Designing a minibinder against basic phospholipase A2 3

The starting design is a 66-residue minibinder that lays a helix and several strands against its target, basic phospholipase A2 3 from Bungarus caeruleus. All structures and binding outcomes here are computed rather than measured.

Target sequence: NLQQFKNMIQCAGTRTWTAYINYGCYCGKGGSGTPVDKLDRCCYTHDHCYNQADSIPGCNPNIKTYSYTCTQPNITCTRTADACAKFLCDCDRTAAICFASAPYNINNIMISASNSCQ

Starting design: MKRIEIEYDNLLKLIIEEKSKNKFRFKAYLRIGGKWKLQIDATVNEEELKEQLEIYEEYVKRKLKQ

Structure prediction before any mutation:
């Protein structure tokens, strides 16, 4: 679920989830255009990962609770037969790791409505 | 509770409202086309608020250099 993703972000990296709520073209608000940097590409991939969850019945990324562990900075998704839980946990884990490795560029916050995202 | 408004030269406006202990509503507005347009509206704790303030101070610093 969304709270679990926020916790993963803080497990894998040093910034809180709030750093990513309006960054680039794709972090936070779903958007358009070419991702502007590596961090934005992380968000683009995560957005598309969640879009794929639509093909799994009842698989709402904001609400669906999966099982995982954090041994900082490592995130482990618990093995499960629940296809939705497995898929969403993998989406979130991949994004959290991606965020932690990506440079953070202050010039790219709050640009989603700009020409850079067209 | 307490409400703080910070405005940077028609560039950025931040509104911080303490809702309860360790719970703040944080809003950030950009000046676009002569109007304040809401960019961020989030409920945050003290650590998150401190990080947000650091980010927006750096944002303003860089924008004033452009």
């Amino acid at each position: 679920n969304l709270q679990q993703f926020k916790n993963m972000i803080q497990c894998a990296g040093t910034r809180t989830w709030t750093a990513y709520i309006n960054y680039g073209c794709y972090c936070g608000k779903g958007g358009s255009g070419t991702p502007v940097d590596k961090l934005d590409r992380c968000c683009y991939t995560h957005d598309h990962c969640y879009n794929q969850a639509d093909s799994i019945p009842g698989c709402n990324p904001n609400i669906k609770t999966y099982s995982y562990t954090c041994t900082q900075p490592n995130i482990t998704c618990t093995r499960t037969a629940d296809a939705c839980a497995k898929f969403l946990c993998d989406c979130d884990r991949t994004a959290a790791i991606c965020f932690a490795s990506a440079p953070y560029n202050i010039n790219n916050i709050m640009i989603s409505a700009s020409n850079s995202c067209q | 509770m307490k409400r703080i408004e910070i405005e940077y030269d028609n560039l950025l406006k931040l509104i911080i409202e303490e809702k309860s202990k360790n719970k703040f509503r944080f809003k950030a507005y950009l000046r676009i086309g002569g109007k304040w347009k809401l960019q961020i509206d989030a409920t945050v704790n003290e650590e998150e608020l401190k990080e947000q303030l650091e980010i927006y101070e750096e944002y303003v610093k860089r924008k004033l250099k452009q």

The binder's helix spans two patches. Its Glu48, Glu51 and Gln52 form hydrogen bonds around the target's Thr16, Trp17 and Thr18, while its Ile55, Tyr56 and Tyr59 cover the target's hydrophobic Ile106, Ile109 and Met110. Alongside, the binder's fourth strand meets the target's Ile21 and Asn22. Each candidate alters the working design, the best binder so far.

Would Ile55Leu, in the helix, change predicted binding from that of the starting design?

Result: Yes, it is slightly stronger, and the substitution is kept. Isoleucine touches the target's Ala19, Tyr104 and Ile106, whereas leucine meets Ile106 and Ile109. Leucine's greater preference for helices may contribute.

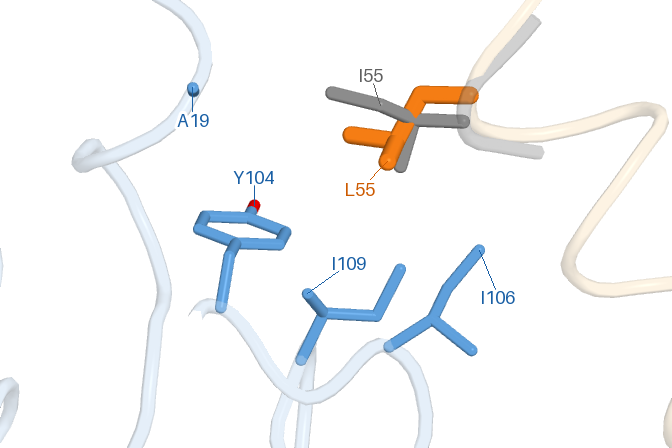
Ile55Leu, with the old side chain gray, the new one orange, and the target's Ala19, Tyr104, Ile106 and Ile109 blue. In every panel, a dashed line is a polar contact in that particular model; only those that persist from model to model count as bonds in the text.

Would we expect the helix substitution Glu58Leu to bind less well than the working design?

Result: Yes, weaker binding is expected, so Glu58 stays. Both side chains touch the target's Ile106, so the added hydrophobicity finds no new partner, and the binder's Tyr56 loses the target's Ile109.

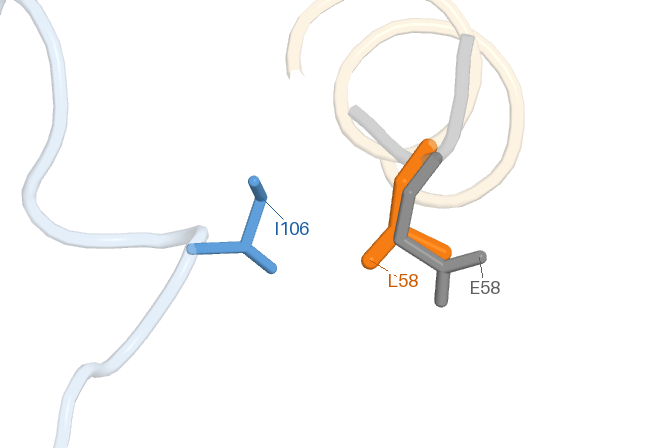
Glu58Leu beside the target's Ile106.

Would ordering Leu30Gln with Ala42Val, on the third and fourth strands, give us a better binder?

Result: No, an equivalent one is predicted, and neither is kept. Gln30 trades leucine's packing against the target's Met110 for a hydrogen bond to its backbone. Val42 rests against the target's Trp17 and Ile21, which alanine only grazes. Closer contact need not bring improvement.

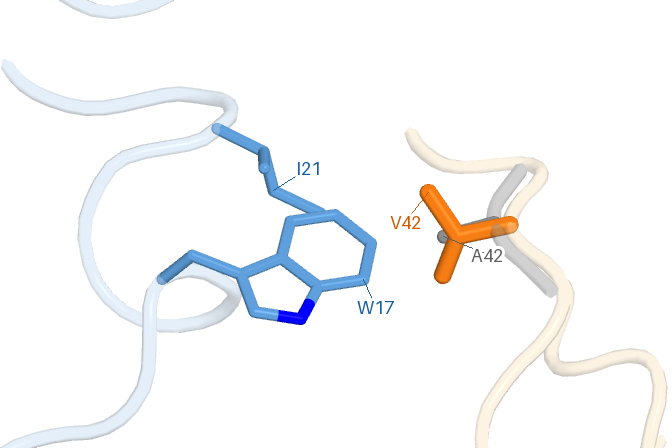
Ala42Val beside the target's Trp17 and Ile21.

Would Ile40Met, on the fourth strand, make the binder hold the target any differently?

Result: Yes, more weakly by prediction, so Ile40 stays. Isoleucine lies against the target's Ile21 and Asn22, but methionine retains only Ile21. A rigid, beta-branched side chain may suit this strand better than a flexible one.

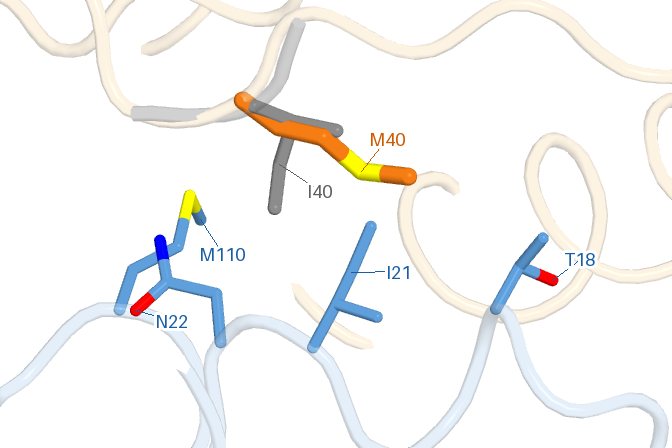
Ile40Met among the target's Thr18, Ile21, Asn22 and Met110.

Should we anticipate weaker binding from Gln39Leu, on the same strand?

Result: Yes, weaker binding is anticipated, and the candidate is dropped. Leucine preserves both the backbone hydrogen bond to the target's Asn22 and the contact with Met110, so these interactions do not explain the decline.

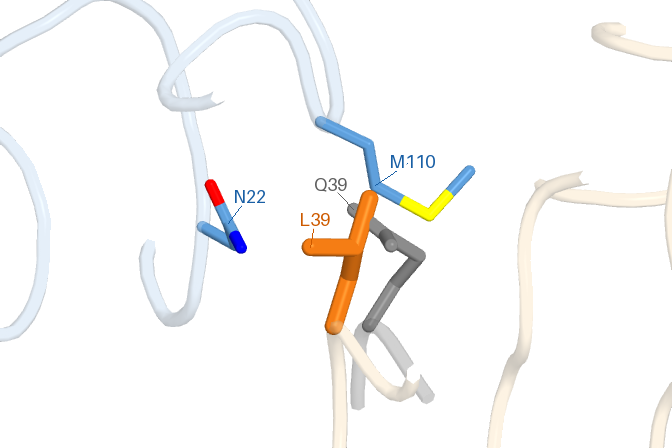
Gln39Leu beside the target's Asn22 and Met110.

Would choosing Gln52Thr, in the helix, give us a better binder than we have now?

Result: Yes, a far better one is predicted, and it becomes the working design. Both residues touch and hydrogen-bond to the target's Thr18. The gains lie nearby, where the binder's Ala42 and Val44 now reach the target's Trp17, and the binder's Leu55 reaches Ala19. The shorter threonine plausibly lets the surfaces settle closer, outweighing a lost hydrogen bond between the binder's Glu51 and the target's Thr16 backbone.

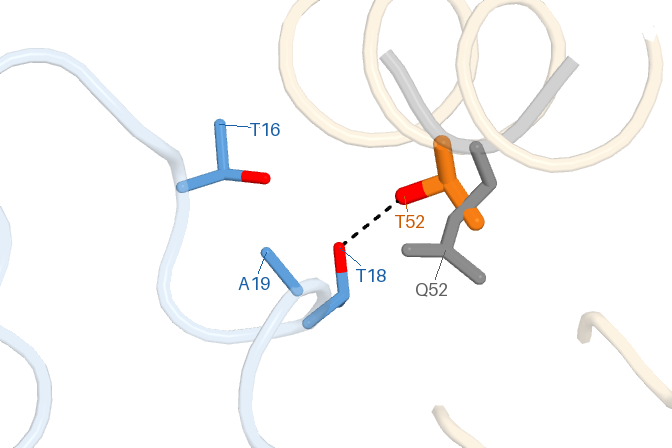
Gln52Thr beside the target's Thr16, Thr18 and Ala19.

Would Tyr59Glu, farther along the helix, alter binding?

Result: Yes, modelled binding is far weaker, so Tyr59 stays. Tyrosine spans the target's Ile106 and Met110, while glutamate reaches only Ile106, which the binder's Leu55 no longer touches. Replacing a ring with a charge on this hydrophobic patch probably costs more than new hydrogen bonds elsewhere repay.

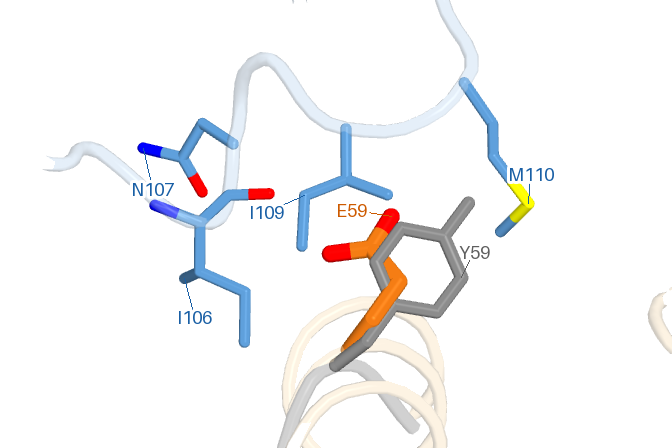
Tyr59Glu among the target's Ile106, Asn107, Ile109 and Met110.

Would we expect Glu58Asp with Arg62Trp, late in the helix, to bind less well?

Result: No, comparable binding is expected, and the working design stands. The shorter aspartate nearly loses the target's Ile106, while tryptophan keeps arginine's contact with Ile106 and adds Asn107. The effects may cancel.

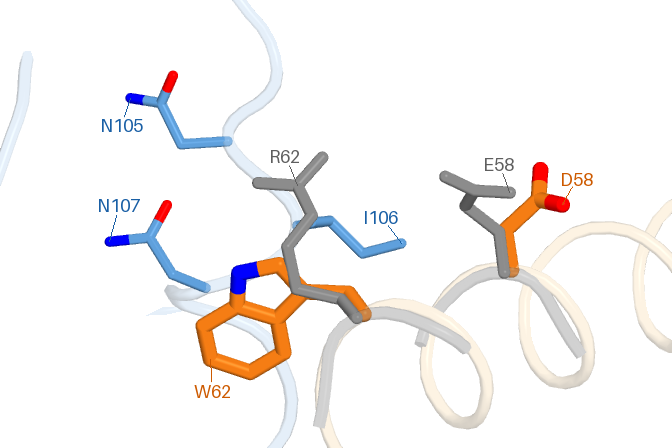
Arg62Trp and Glu58Asp near the target's Asn105, Ile106 and Asn107.

Would ordering the helix pair Glu51His and Arg62Glu give us a better binder?

Result: Yes, a slightly better one by prediction, and both are kept. Histidine touches the target's Thr16, as glutamate does. Glu62 stays against the target's Ile106 and adds a hydrogen bond to Asn107. That bond may help, but neither substitution is tested alone.

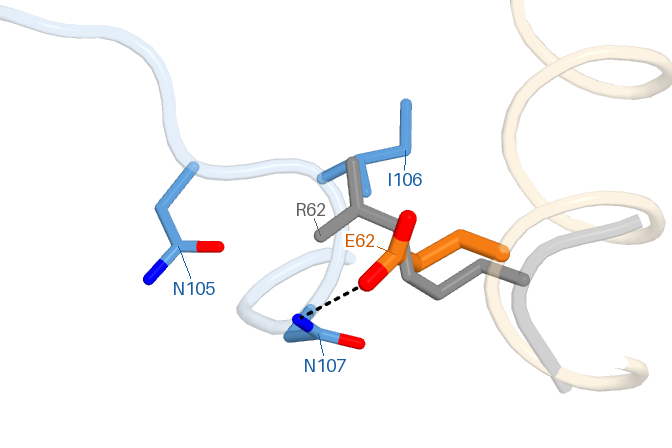
Arg62Glu near the target's Asn105, Ile106 and Asn107.

Would Tyr8Phe with Leu14Ile, on the first and second strands, make any difference to binding?

Result: No, essentially none is predicted, and neither is kept. These positions make no lasting contact with the target before or after.

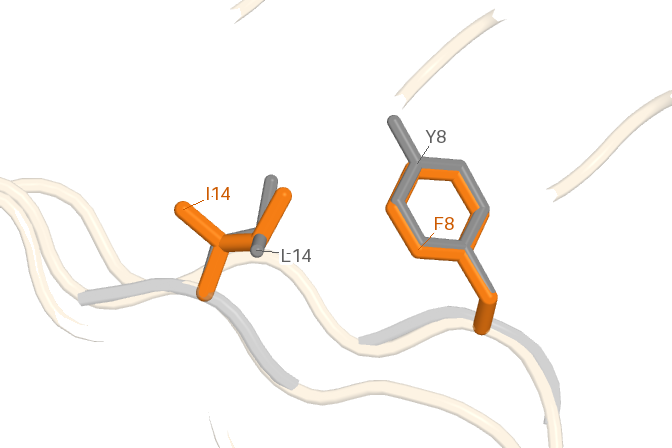
Tyr8Phe and Leu14Ile, with no target residue near enough to draw.

Should we anticipate weaker binding from Glu47Tyr with Val60Lys, both in the helix?

Result: No, slightly better binding is anticipated, and both carry forward. Tyrosine reaches the target's Thr16, where glutamate has no stable contact, while position 60 engages the target in neither form. The ring is a plausible contributor, though the pair's effects cannot be separated.

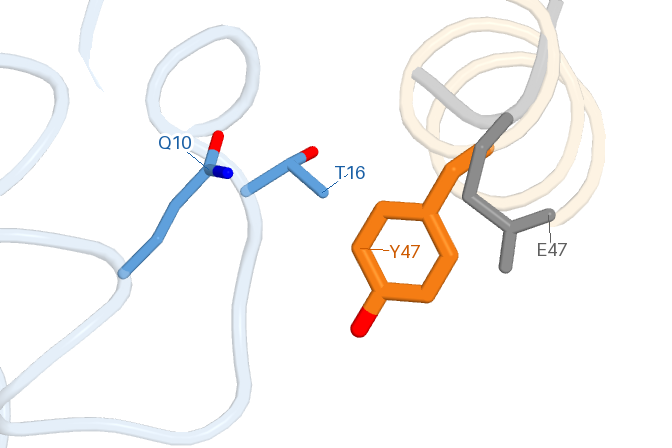
Glu47Tyr near the target's Gln10 and Thr16.

Would Gln39Asn on the fourth strand, with Tyr56Phe in the helix, give us a better binder?

Result: No, an equivalent one is predicted, and the working design stands. Asn39 keeps glutamine's contacts and adds a hydrogen bond to the target's Asn22. Phe56 keeps the target's Met110 but loses Ile109, perhaps offsetting that gain.

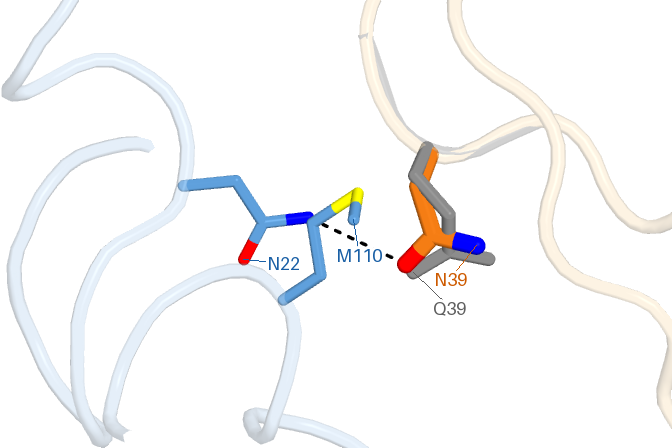
Gln39Asn beside the target's Asn22 and Met110.

Would Val44Ile on the fourth strand, with His51Ser in the helix, change how the binder holds on?

Result: Yes, computed binding is weaker, and both are dropped. Ile44 still meets the target's Trp17, and Ser51 adds a hydrogen bond to Thr16. However, the binder's Ala42 and Thr52 lose their packing against Trp17 and Thr18 respectively, suggesting a disturbed fit that either substitution could cause.

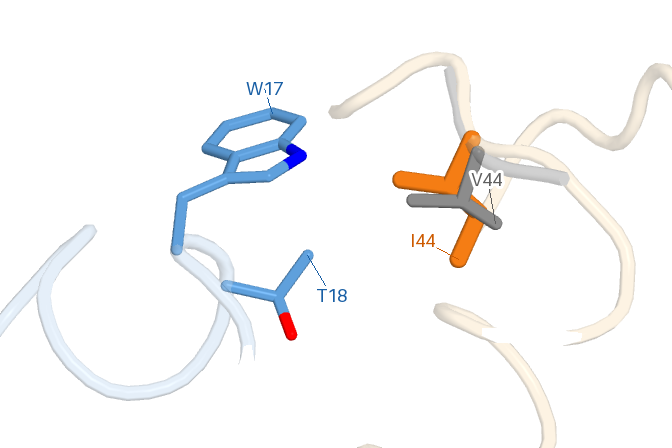
Val44Ile beside the target's Trp17 and Thr18.

Would we expect the Lys19Leu variant, altered on the second strand, to bind less well?

Result: No, comparable binding is expected, and Lys19 stays. Neither side chain consistently reaches the target.

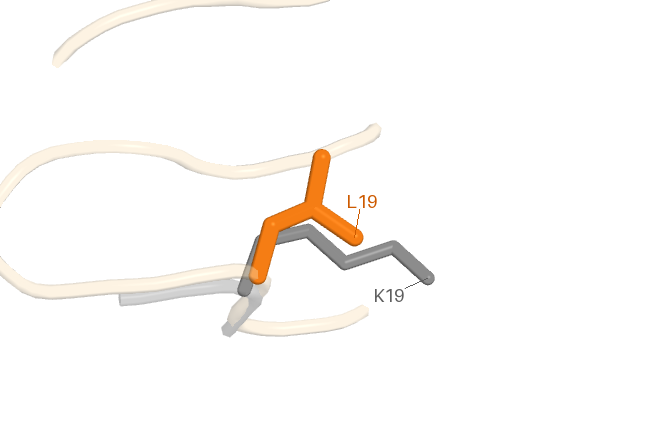
Lys19Leu, with no target residue near enough to draw.

Would ordering Ser20Ala on the second strand, with Thr52Gln in the helix, give us a better binder?

Result: No, a far worse one is predicted, and both are dropped. Position 20 lies off the interface. Gln52 still bonds to the target's Thr18, but the binder's Ala42 loses Trp17, and its Tyr56 and Tyr59 lose Ile109. Given the earlier gain from Gln52Thr alone, the reversal is the likely cause.

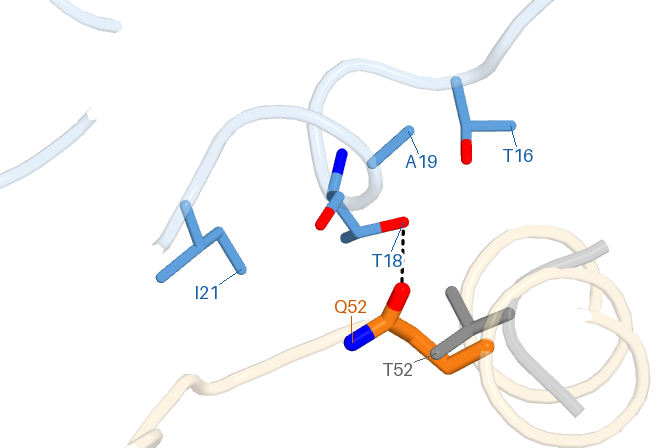
Thr52Gln among the target's Thr16, Thr18, Ala19 and Ile21.

Would Glu7Gln, on the first strand, leave binding any different?

Result: No, modelled binding is essentially unchanged, and Glu7 stays. The substitution removes a charge where neither residue has a regular partner on the target.

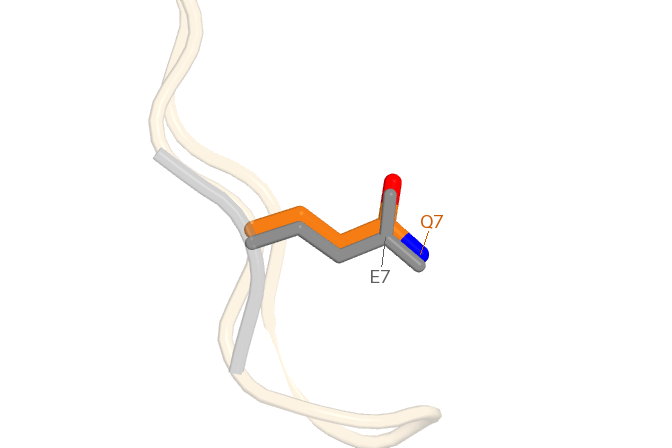
Glu7Gln, with no target residue near enough to draw.

The best design overall carries Glu47Tyr, Glu51His, Gln52Thr, Ile55Leu, Val60Lys and Arg62Glu. It is predicted to bind far better than the starting design, with a confidently modelled interface.

Final design: MKRIEIEYDNLLKLIIEEKSKNKFRFKAYLRIGGKWKLQIDATVNEYELKHTLELYEEYKKEKLKQ

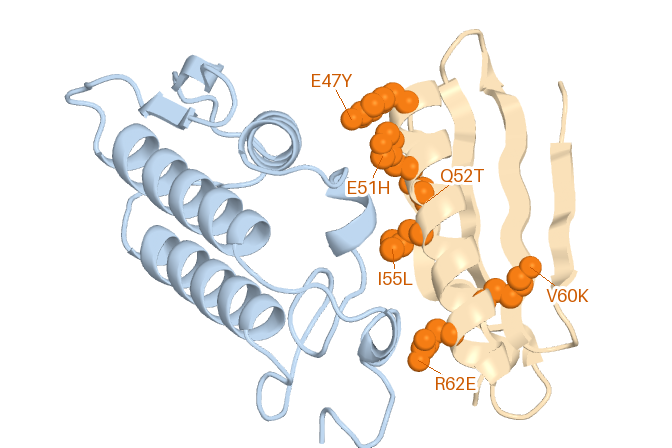
The final complex, with the target pale blue, the binder pale orange, and side chains that differ from the start as orange spheres.

What, then, does this target want? The predictions favor a short polar threonine at binder position 52 against the target's Thr18, with the binder's Ala42, Val44 and Glu48 around Trp17. They favor hydrophobic cover for the target's Ile106, Ile109 and Met110, from leucine at binder position 55 and aromatic rings at 56 and 59. On the binder's fourth strand, they favor isoleucine at 40 and an amide side chain at 39, whose backbone bonds to the target's Asn22. Support is more tentative for the binder's Tyr47 and His51 beside the target's Thr16, and for its Glu62 bonding to Asn107, since each arrives in a pair.

The predictions disfavor the longer glutamine at binder position 52 and glutamate at 59 most strongly, followed by methionine at 40, leucine at 39 or 58, and Ile44 paired with Ser51. Substitutions confined to positions away from the interface make little predicted difference.